# Designing a minibinder for a Bacteroidota alpha/beta hydrolase

The site on this alpha/beta hydrolase from Bacteroidota posed a problem of mixed chemistry. A strand offered backbone hydrogen bonds, while the helices and loops around it set hydrophobic side chains among charged and polar ones. A 64-residue minibinder had to complement all three kinds of surface.

Target sequence: MSEKIAVLVGGSDLFSGMRGISKGTKHIYKAIHESFDEVVIINYNYFLDFGSSLKKLFNYLSSKSNTTYVILYGYSKGGDVVLQLSRMLQSALNINLLITIDVANGPWSHKIDRTIPHNVKKNINVYQSIPNFPLRSYGMQTVAVSADTIIENIDLTRQNIQGIAVTHSTIENLMVDKVITWIKTNVE

Starting binder sequence: MDDDLDEVLERAEEAADEAGEDSEVEVEIDSDDESIDVEKVRIFSERKGGLSVLILILKPKKRR

Folding the sequences together gives this model.
């Protein structure tokens, strides 16, 4: 039985202690954790550069068997984190599912490298492209480096779901049930 | 479940504070503590000027 690992990186909780785990990410964790041998959660202050910590995580994951089943989930800045992590892992680990929700880095959202590396089997990327206030975070489509990677780009710009406008701040909570379904369907 | 994860985070922050800046700490959680749905946590911590990153590697209790 191969090991199953999920990595969950939610949005930063800017004002409630700056160390919280977002409500959507907690909900996802609660729904899926029983399906995995390990669940990695990254809790961070929005403005901290976490290159050293990410390298430690990379080294940890690189020690895993190449048969390990890996799911990465990232929302907002957490999305940029999992994109970086997936690229770091190109020679070490395949990623069975990469779910990215409104990948952003505040005013630097336009500078994010949104290419999906060849070690990713499937990316589901949900986004909306209207910058929020005050950080000006927004998402955009992803593009695969390899034709073998399955990409699903879901553009929710200016959409409403269940009577609620999709914005950078609402998009994770509106997508939680679908993310849970995507993870559970793929981890079978 | 919300309380369970918040409790694990709180324990992780306490362990990271004791270990100091830029630490790697492993905490085993007593399997008899049924209020917590995790048996082991490995923590990578980085702190700078009141800002922090905590990477929590959680091993959920056996499920079946």
């Amino acid at each position: 039985m191969s090991e199953k690992i999920a990595v969950l990186v939610g949005g930063s909780d800017l004002f409630s202690g700056m160390r919280g785990i977002s409500k959507g990410t907690k909900h996802i964790y609660k729904a899926i954790h029983e399906s995995f041998d390990e669940v990695v959660i990254i809790n961070y202050n929005y403005f901290l550069d976490f290159g050293s910590s990410l390298k430690k995580l990379f080294n940890y994951l690189s020690s895993k068997s190449n048969t390990t089943y890996v799911i990465l989930y990232g929302y907002s800045k957490g999305g940029d984190v999992v994109l970086q992590l997936s690229r770091m892992l190109q020679s070490a680990l395949n990623i069975n599912l990469l779910i990215t929700i409104d990948v952003a880095n505040g005013p630097w959202s336009h500078k994010i490298d949104r290419t999906i590396p060849h070690n990713v089997k499937k990316n589901i990327n949900v986004y909306q492209s209207i910058p929020n206030f005050p950080l000006r975070s927004y998402g955009m489509q992803t593009v695969a480096v390899s034709a073998d990677t399955i990409i699903e780009n879901i553009d929710l710009t200016r959409q409403n779901i269940q009577g609620i406008a999709v914005t950078h701040s609402t998009i994770e909570n509106l997508m939680v049930d679908k993310v849970i379904t995507w993870i559970k369907t793929n981890v079978e | 479940m919300d309380d369970d994860l918040d409790e694990v985070l709180e324990r992780a922050e306490e362990a990271a504070d004791e270990a100091g800046e830029d630490s790697e700490v492993e905490v085993e959680i007593d399997s008899d503590d049924e209020s917590i749905d995790v048996e082991k946590v490995r923590i990578f911590s980085e702190r700078k000027g009141g800002l922090s990153v905590l990477i929590l590697i959680l091993k959920p209790k056996k499920r079946r």

Every structure and effect described here was computed, with effects judged by comparing predicted interfaces, and none was measured.

In the starting model, the binder's third strand paired with the backbone of target V39, I41, N43 and N45. The binder's first helix lay against target I21, K26 and Y29, and its second strand met the target helix bearing S53, K56, L57 and Y60. Each variant was built on the baseline, the best design so far, and its replacements were carried forward only if it outscored that baseline.

## 1. E46S

E46S left predicted binding about unchanged. In the binder's second strand, E46 had rested against target S52 and hydrogen-bonded to both the backbone and side chain of target S53. Serine kept a bond to that serine and found another to the backbone of target F50. Elsewhere, a salt bridge to target D37 appeared and a hydrogen bond to target N45 vanished. One set of polar contacts apparently substituted for another.

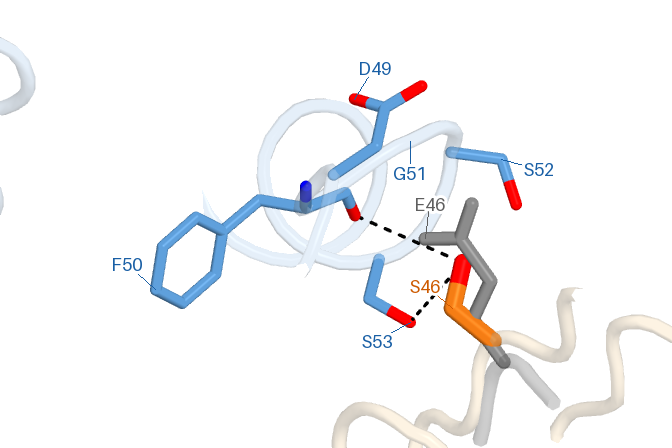
Close-up of E46S near target F50, S52 and S53, with the old side chain gray, the new one orange and target residues blue. Here and below, any dashes link polar atoms that lie close in one sampled model; the text follows the consensus of the predictions, so the two can differ.

## 2. L56Y

L56Y was favored by the calculation and became the baseline. Binder L56, in the third strand, had engaged target I41 through a backbone hydrogen bond. Tyrosine preserved that bond and also laid its side chain against I41. Covering this hydrophobic residue with a broad ring plausibly outweighed the packing lost elsewhere, including that of binder L5 against target I21. Binder E46 also gained a hydrogen bond to target S52.

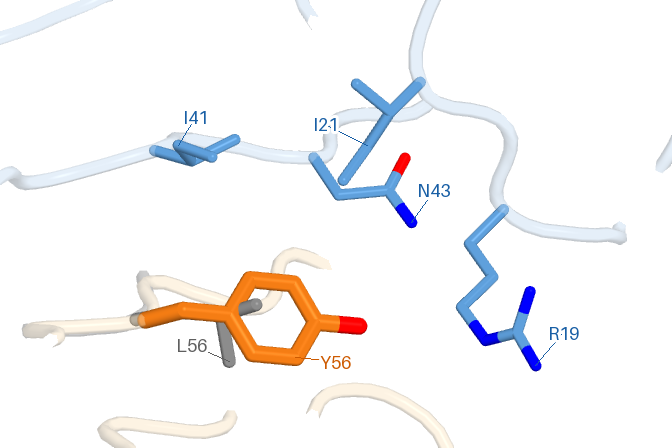
L56Y with target R19, I21, I41 and N43.

## 3. L51G/K62R

L51G/K62R scored level with the baseline. Binder L51, at the start of the third strand, had leaned on target N45 and L48, which glycine hardly reached. In the binder's tail, arginine turned a marginal contact with target D37 into a salt bridge. Either both changes mattered little or they cancelled out.

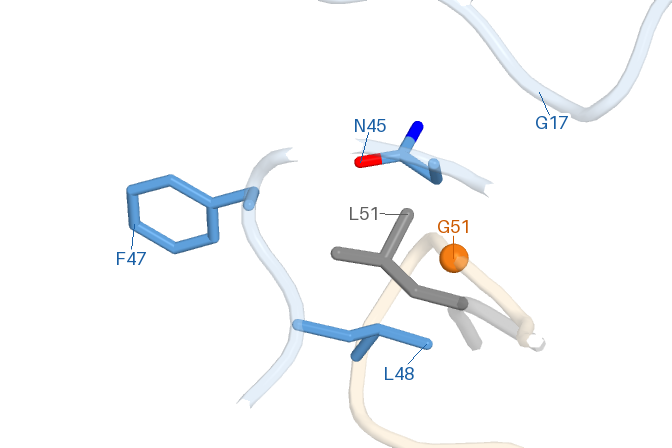
L51G with target N45, F47 and L48.

## 4. L51F

The predicted effect of L51F was neutral. Phenylalanine gave up the leucine's contacts with target N45 and L48 and settled against target F47 instead. This loop seemed to accommodate either hydrophobic side chain, with no reward for pairing two aromatic rings.

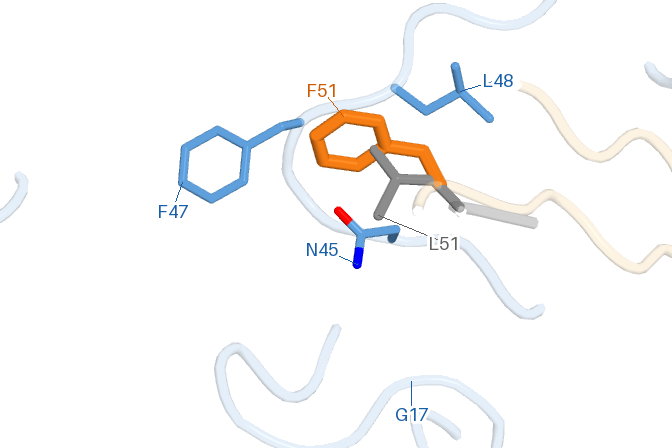
L51F beside target N45, F47 and L48.

## 5. L58Y

L58Y was predicted to bind far worse. Like the leucine, tyrosine at this third-strand position touched target Y29 and I41 and kept the backbone bond to target V39. Binder Y56 lost its packing against target I41, although binder D37 gained contact with target H33. The contacts did not fully explain so large a drop; the longer, hydroxyl-tipped ring may have fitted poorly between the target's helix and strand.

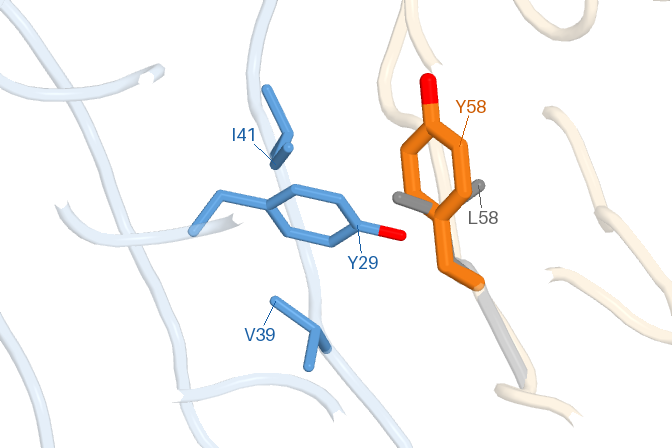
L58Y among target Y29, V39 and I41.

## 6. L5F/L54T

L5F/L54T was strongly disfavored by the calculation. In the binder's first helix, phenylalanine added target I21 and I41 to the leucine's contacts with target K26 and Y29. In the third strand, threonine retained the backbone bond to target N43. However, binder L58 lost contact with target I41, and binder E46 lost its bond to target S52. The ring may have crowded L58, or threonine may have removed useful hydrophobic bulk; the two could not be separated.

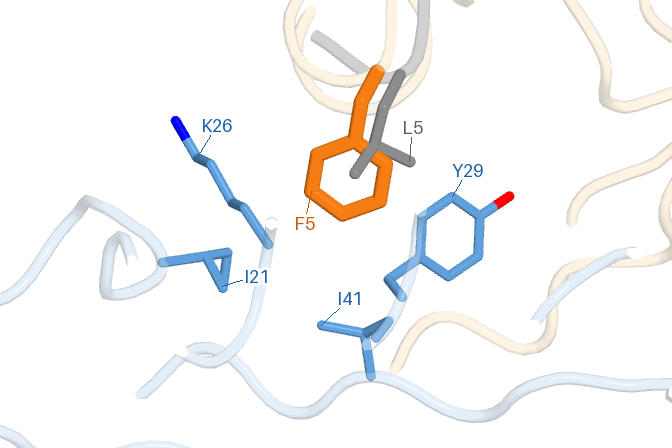
L5F with target I21, K26, Y29 and I41.

## 7. V53S/I55F

V53S/I55F was a poorer predicted binder. Both positions lay in the binder's third strand. Serine exchanged the valine's packing against target L48 and S53 for contact with target F50 and a hydrogen bond to the backbone of target N45. Phenylalanine kept the isoleucine's partners, target I42, S53 and L57, and added F50.

Despite some further new contacts, binder S52 lost its backbone pairing with target N45, binder D22 its salt bridge to target K56, and binder F44 its contact with target Y60. Altering this hydrophobic face probably disturbed its surroundings, though neither replacement was isolated.

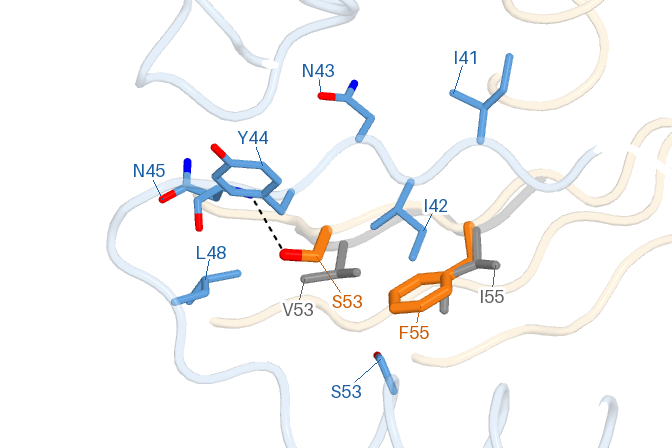
V53S/I55F with target I42, N45, L48 and S53.

## 8. E13D

E13D made no appreciable difference to predicted binding. From the binder's first helix, aspartate formed the same salt bridge with target R19 as glutamate had. The flexible arginine could presumably meet a carboxylate on either length of side chain.

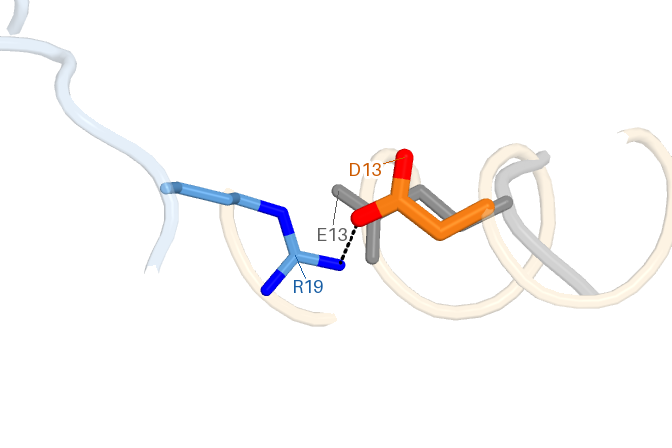
E13D next to target R19.

## 9. S45A

S45A scored above the baseline and was carried forward alongside L56Y. Binder S45, in the second strand, had only grazed target K56, and alanine only grazed target S53. The contacts offered no explanation for the gain. Removing the hydroxyl may have subtly changed how the binder's own strand sat.

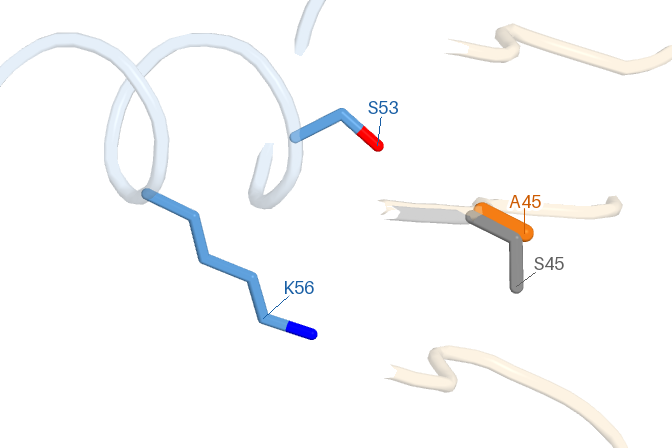
S45A near target S53 and K56.

## 10. Y56I/K59E

For Y56I/K59E, the predicted effect was negative. Isoleucine kept the backbone bond to target I41 but lost the tyrosine's side-chain packing there. Farther along the binder's third strand, K59 had scarcely contacted target D37, whereas glutamate brought a negative charge close to target E38. Lost packing and repulsion were both plausible causes, and new contacts from the binder's first helix to target I21 and R19 did not compensate.

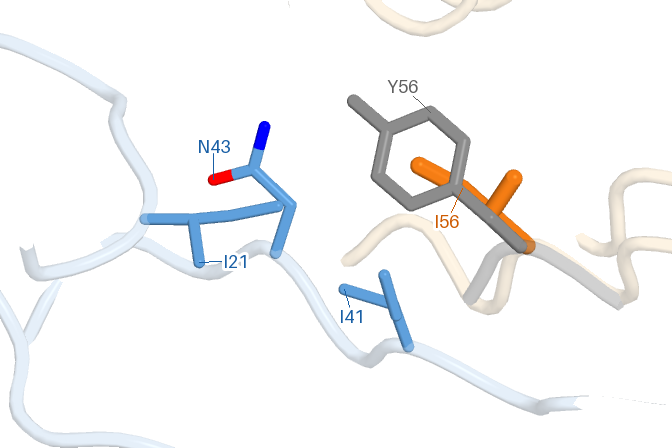
Y56I with target I21, I41 and N43.

## 11. V53P

V53P scored far below the baseline. Binder V53 had nestled against target L48, F50 and S53, of which proline retained only L48. Neighboring binder S52 also lost its backbone pairing with target N45. Proline lacks an amide hydrogen and restricts backbone geometry, so it probably distorted this end of the paired strand as well as covering less hydrophobic surface.

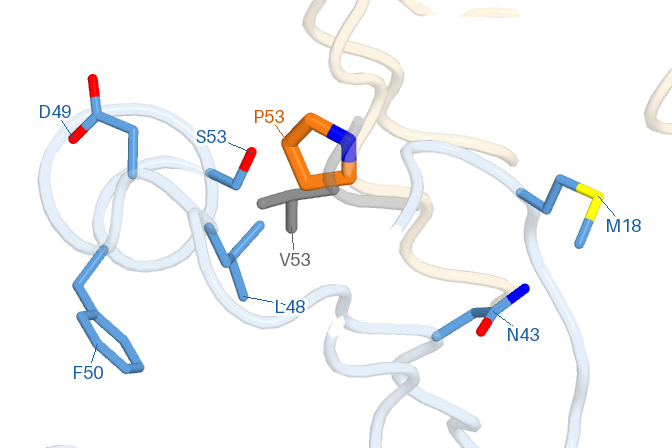
V53P with target L48, F50 and S53.

## 12. L51F

L51F, now on the baseline containing S45A, was neither favored nor disfavored by the calculation. This time phenylalanine contacted target N45 and L48, just as leucine did, while binder K62 lost a salt bridge to target D37. Two different placements of the ring with the same outcome suggested a permissive position.

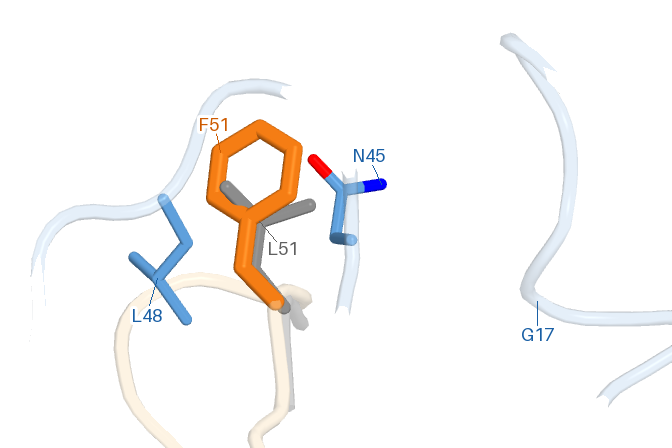
L51F beside target G17, N45 and L48.

## 13. E24D/S31P

E24D/S31P was predicted to bind better, and both replacements joined the baseline. Neither original residue had a consistent target contact. Aspartate in the binder's first strand only brushed target K56, and proline, in a binder loop, still made no lasting contact. Elsewhere, binder S52 gained a hydrogen bond to target N45, and binder L5 lost contact with target K26. The benefit may have been indirect, perhaps through a stiffer loop, but could not be assigned to either replacement.

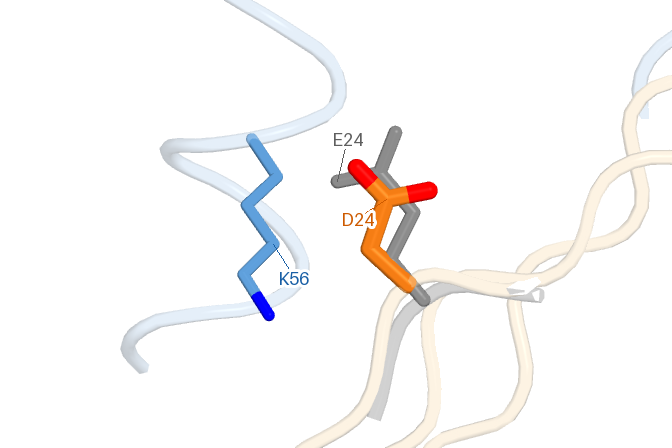
E24D near target K56.

## 14. E46K/L54M

E46K/L54M was a much poorer predicted binder. Binder E46 had lain against target G51 and S52 and accepted hydrogen bonds from the backbone of target S52 and S53, at the start of a helix. Lysine kept only a bond to the side chain of target S52. Methionine preserved the backbone bond to target N43 but lost the leucine's contact with target M18. Binder D22 also lost its links to target S52 and K56, and binder S52 a bond to target N45.

Exposed amides at a helix start suit acceptors such as glutamate or serine, so lysine was a plausible culprit, but L54M could have contributed.

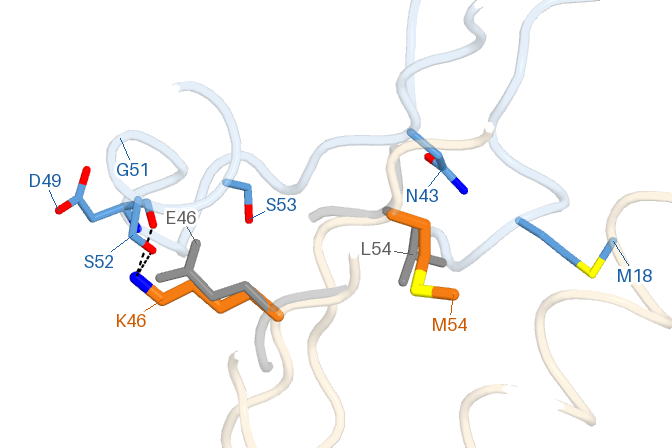
E46K/L54M with target M18, N43, G51, S52 and S53.

## 15. E13F

The predicted effect of E13F was strongly negative. Binder E13 had touched target M18 and formed a salt bridge with target R19; phenylalanine did neither and lay against target N43. The binder's pose shifted, costing binder F44 its contact with target L57, and binder D22 and E46 hydrogen bonds to target S52. Since aspartate had been tolerated, the acidic group may have helped fix the binder's orientation, though the ring's bulk could also have displaced it.

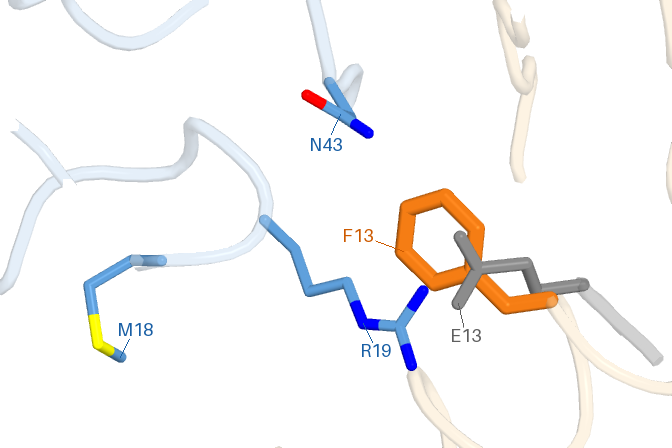
E13F with target M18, R19 and N43.

## 16. V38L

V38L was heavily disfavored by the calculation, which could not place the binder reliably on the target. Binder V38, a loop residue, had made only glancing contact with target Y29, too little to explain the result. The larger, differently branched leucine may have upset the binder's own packing.

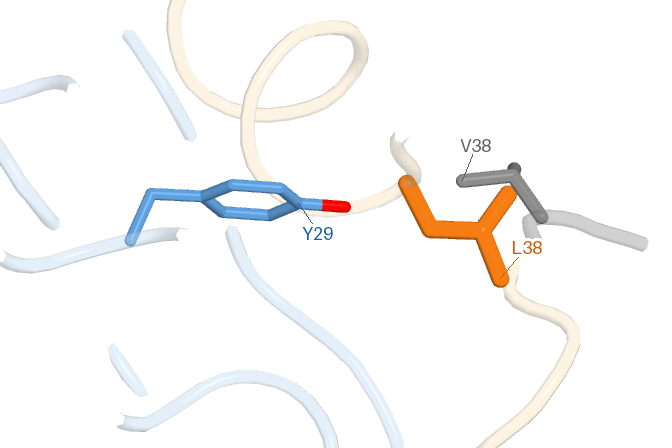
V38L near target Y29, with the variant laid onto the earlier design's pose.

## 17. L58V

L58V scored about the same as the baseline. Valine kept the backbone bond to target V39 but lost the leucine's packing against target Y29 and I41, and binder D22 lost a hydrogen bond to target S52. Taken with L58Y, this suggested that a comfortable fit at position 58 mattered more than side-chain contact.

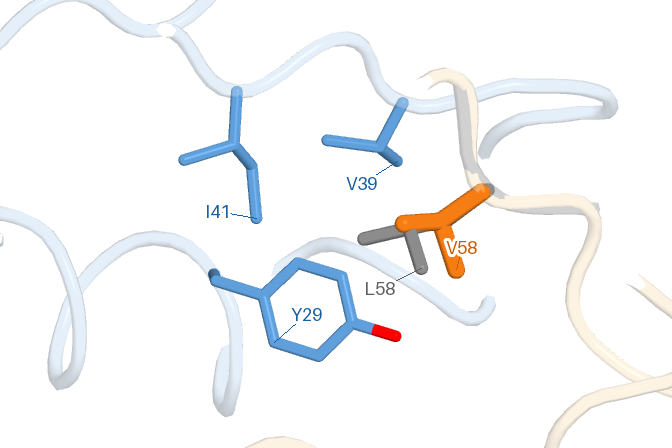
L58V among target Y29, V39 and I41.

## 18. I55K

With I55K, predicted binding was far worse, and no dependable model of the complex emerged. Binder I55 had sat against target I42, S53 and L57, in the middle of the paired strand. Lysine would have put a charge into this largely hydrophobic spot, probably at a high cost in lost hydration.

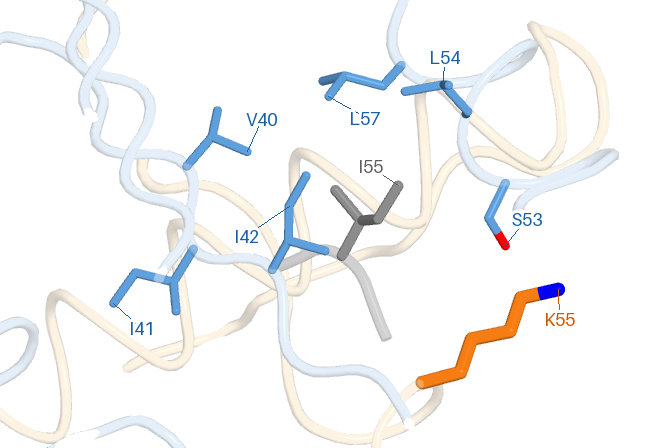
I55K with target I42, S53 and L57, with the variant laid onto the earlier design's pose.

## The final design

The best design carried E24D/S31P/S45A/L56Y. It was predicted to bind far better than the starting design, with a confidently modelled interface.

Final binder sequence: MDDDLDEVLERAEEAADEAGEDSDVEVEIDPDDESIDVEKVRIFAERKGGLSVLIYILKPKKRR

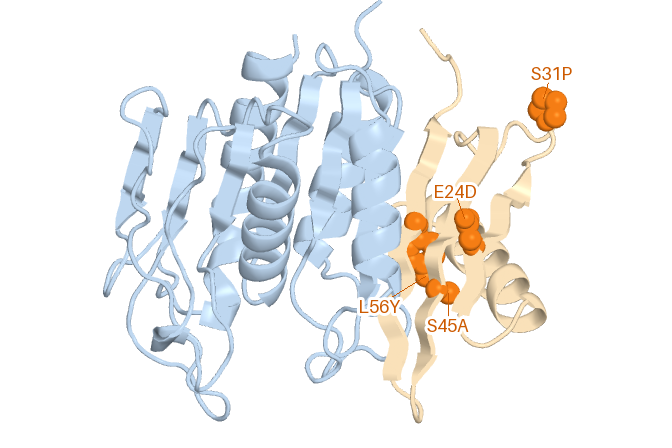
The whole final complex, with the target pale blue, the binder pale orange and side chains that differ from the start as orange spheres.

## What the target wants from a binder

The predictions favored an unbroken strand in which binder positions 52, 54, 56 and 58 paired with the backbone of target N45, N43, I41 and V39. They favored hydrophobic side chains along it: valine at 53 against target L48 and F50, isoleucine at 55 against target I42 and L57, and tyrosine at 56 over target I41. Leucine or valine suited position 58, while 51 was permissive. Binder F44 and I57, never replaced, covered target Y60.

Around this core, the predictions favored an acid at binder position 13 facing target R19, and a hydrogen-bond acceptor at 46 near target S52 and S53. Alanine at 45 and the E24D/S31P pair were also favored, despite little direct contact.

The replacements to avoid, by prediction, were proline at binder position 53, lysine at 55, tyrosine at 58, phenylalanine at 13 and leucine at 38. Lysine at 46, glutamate at 59 and replacements of L54 were suspect, but appeared only in disfavored pairs.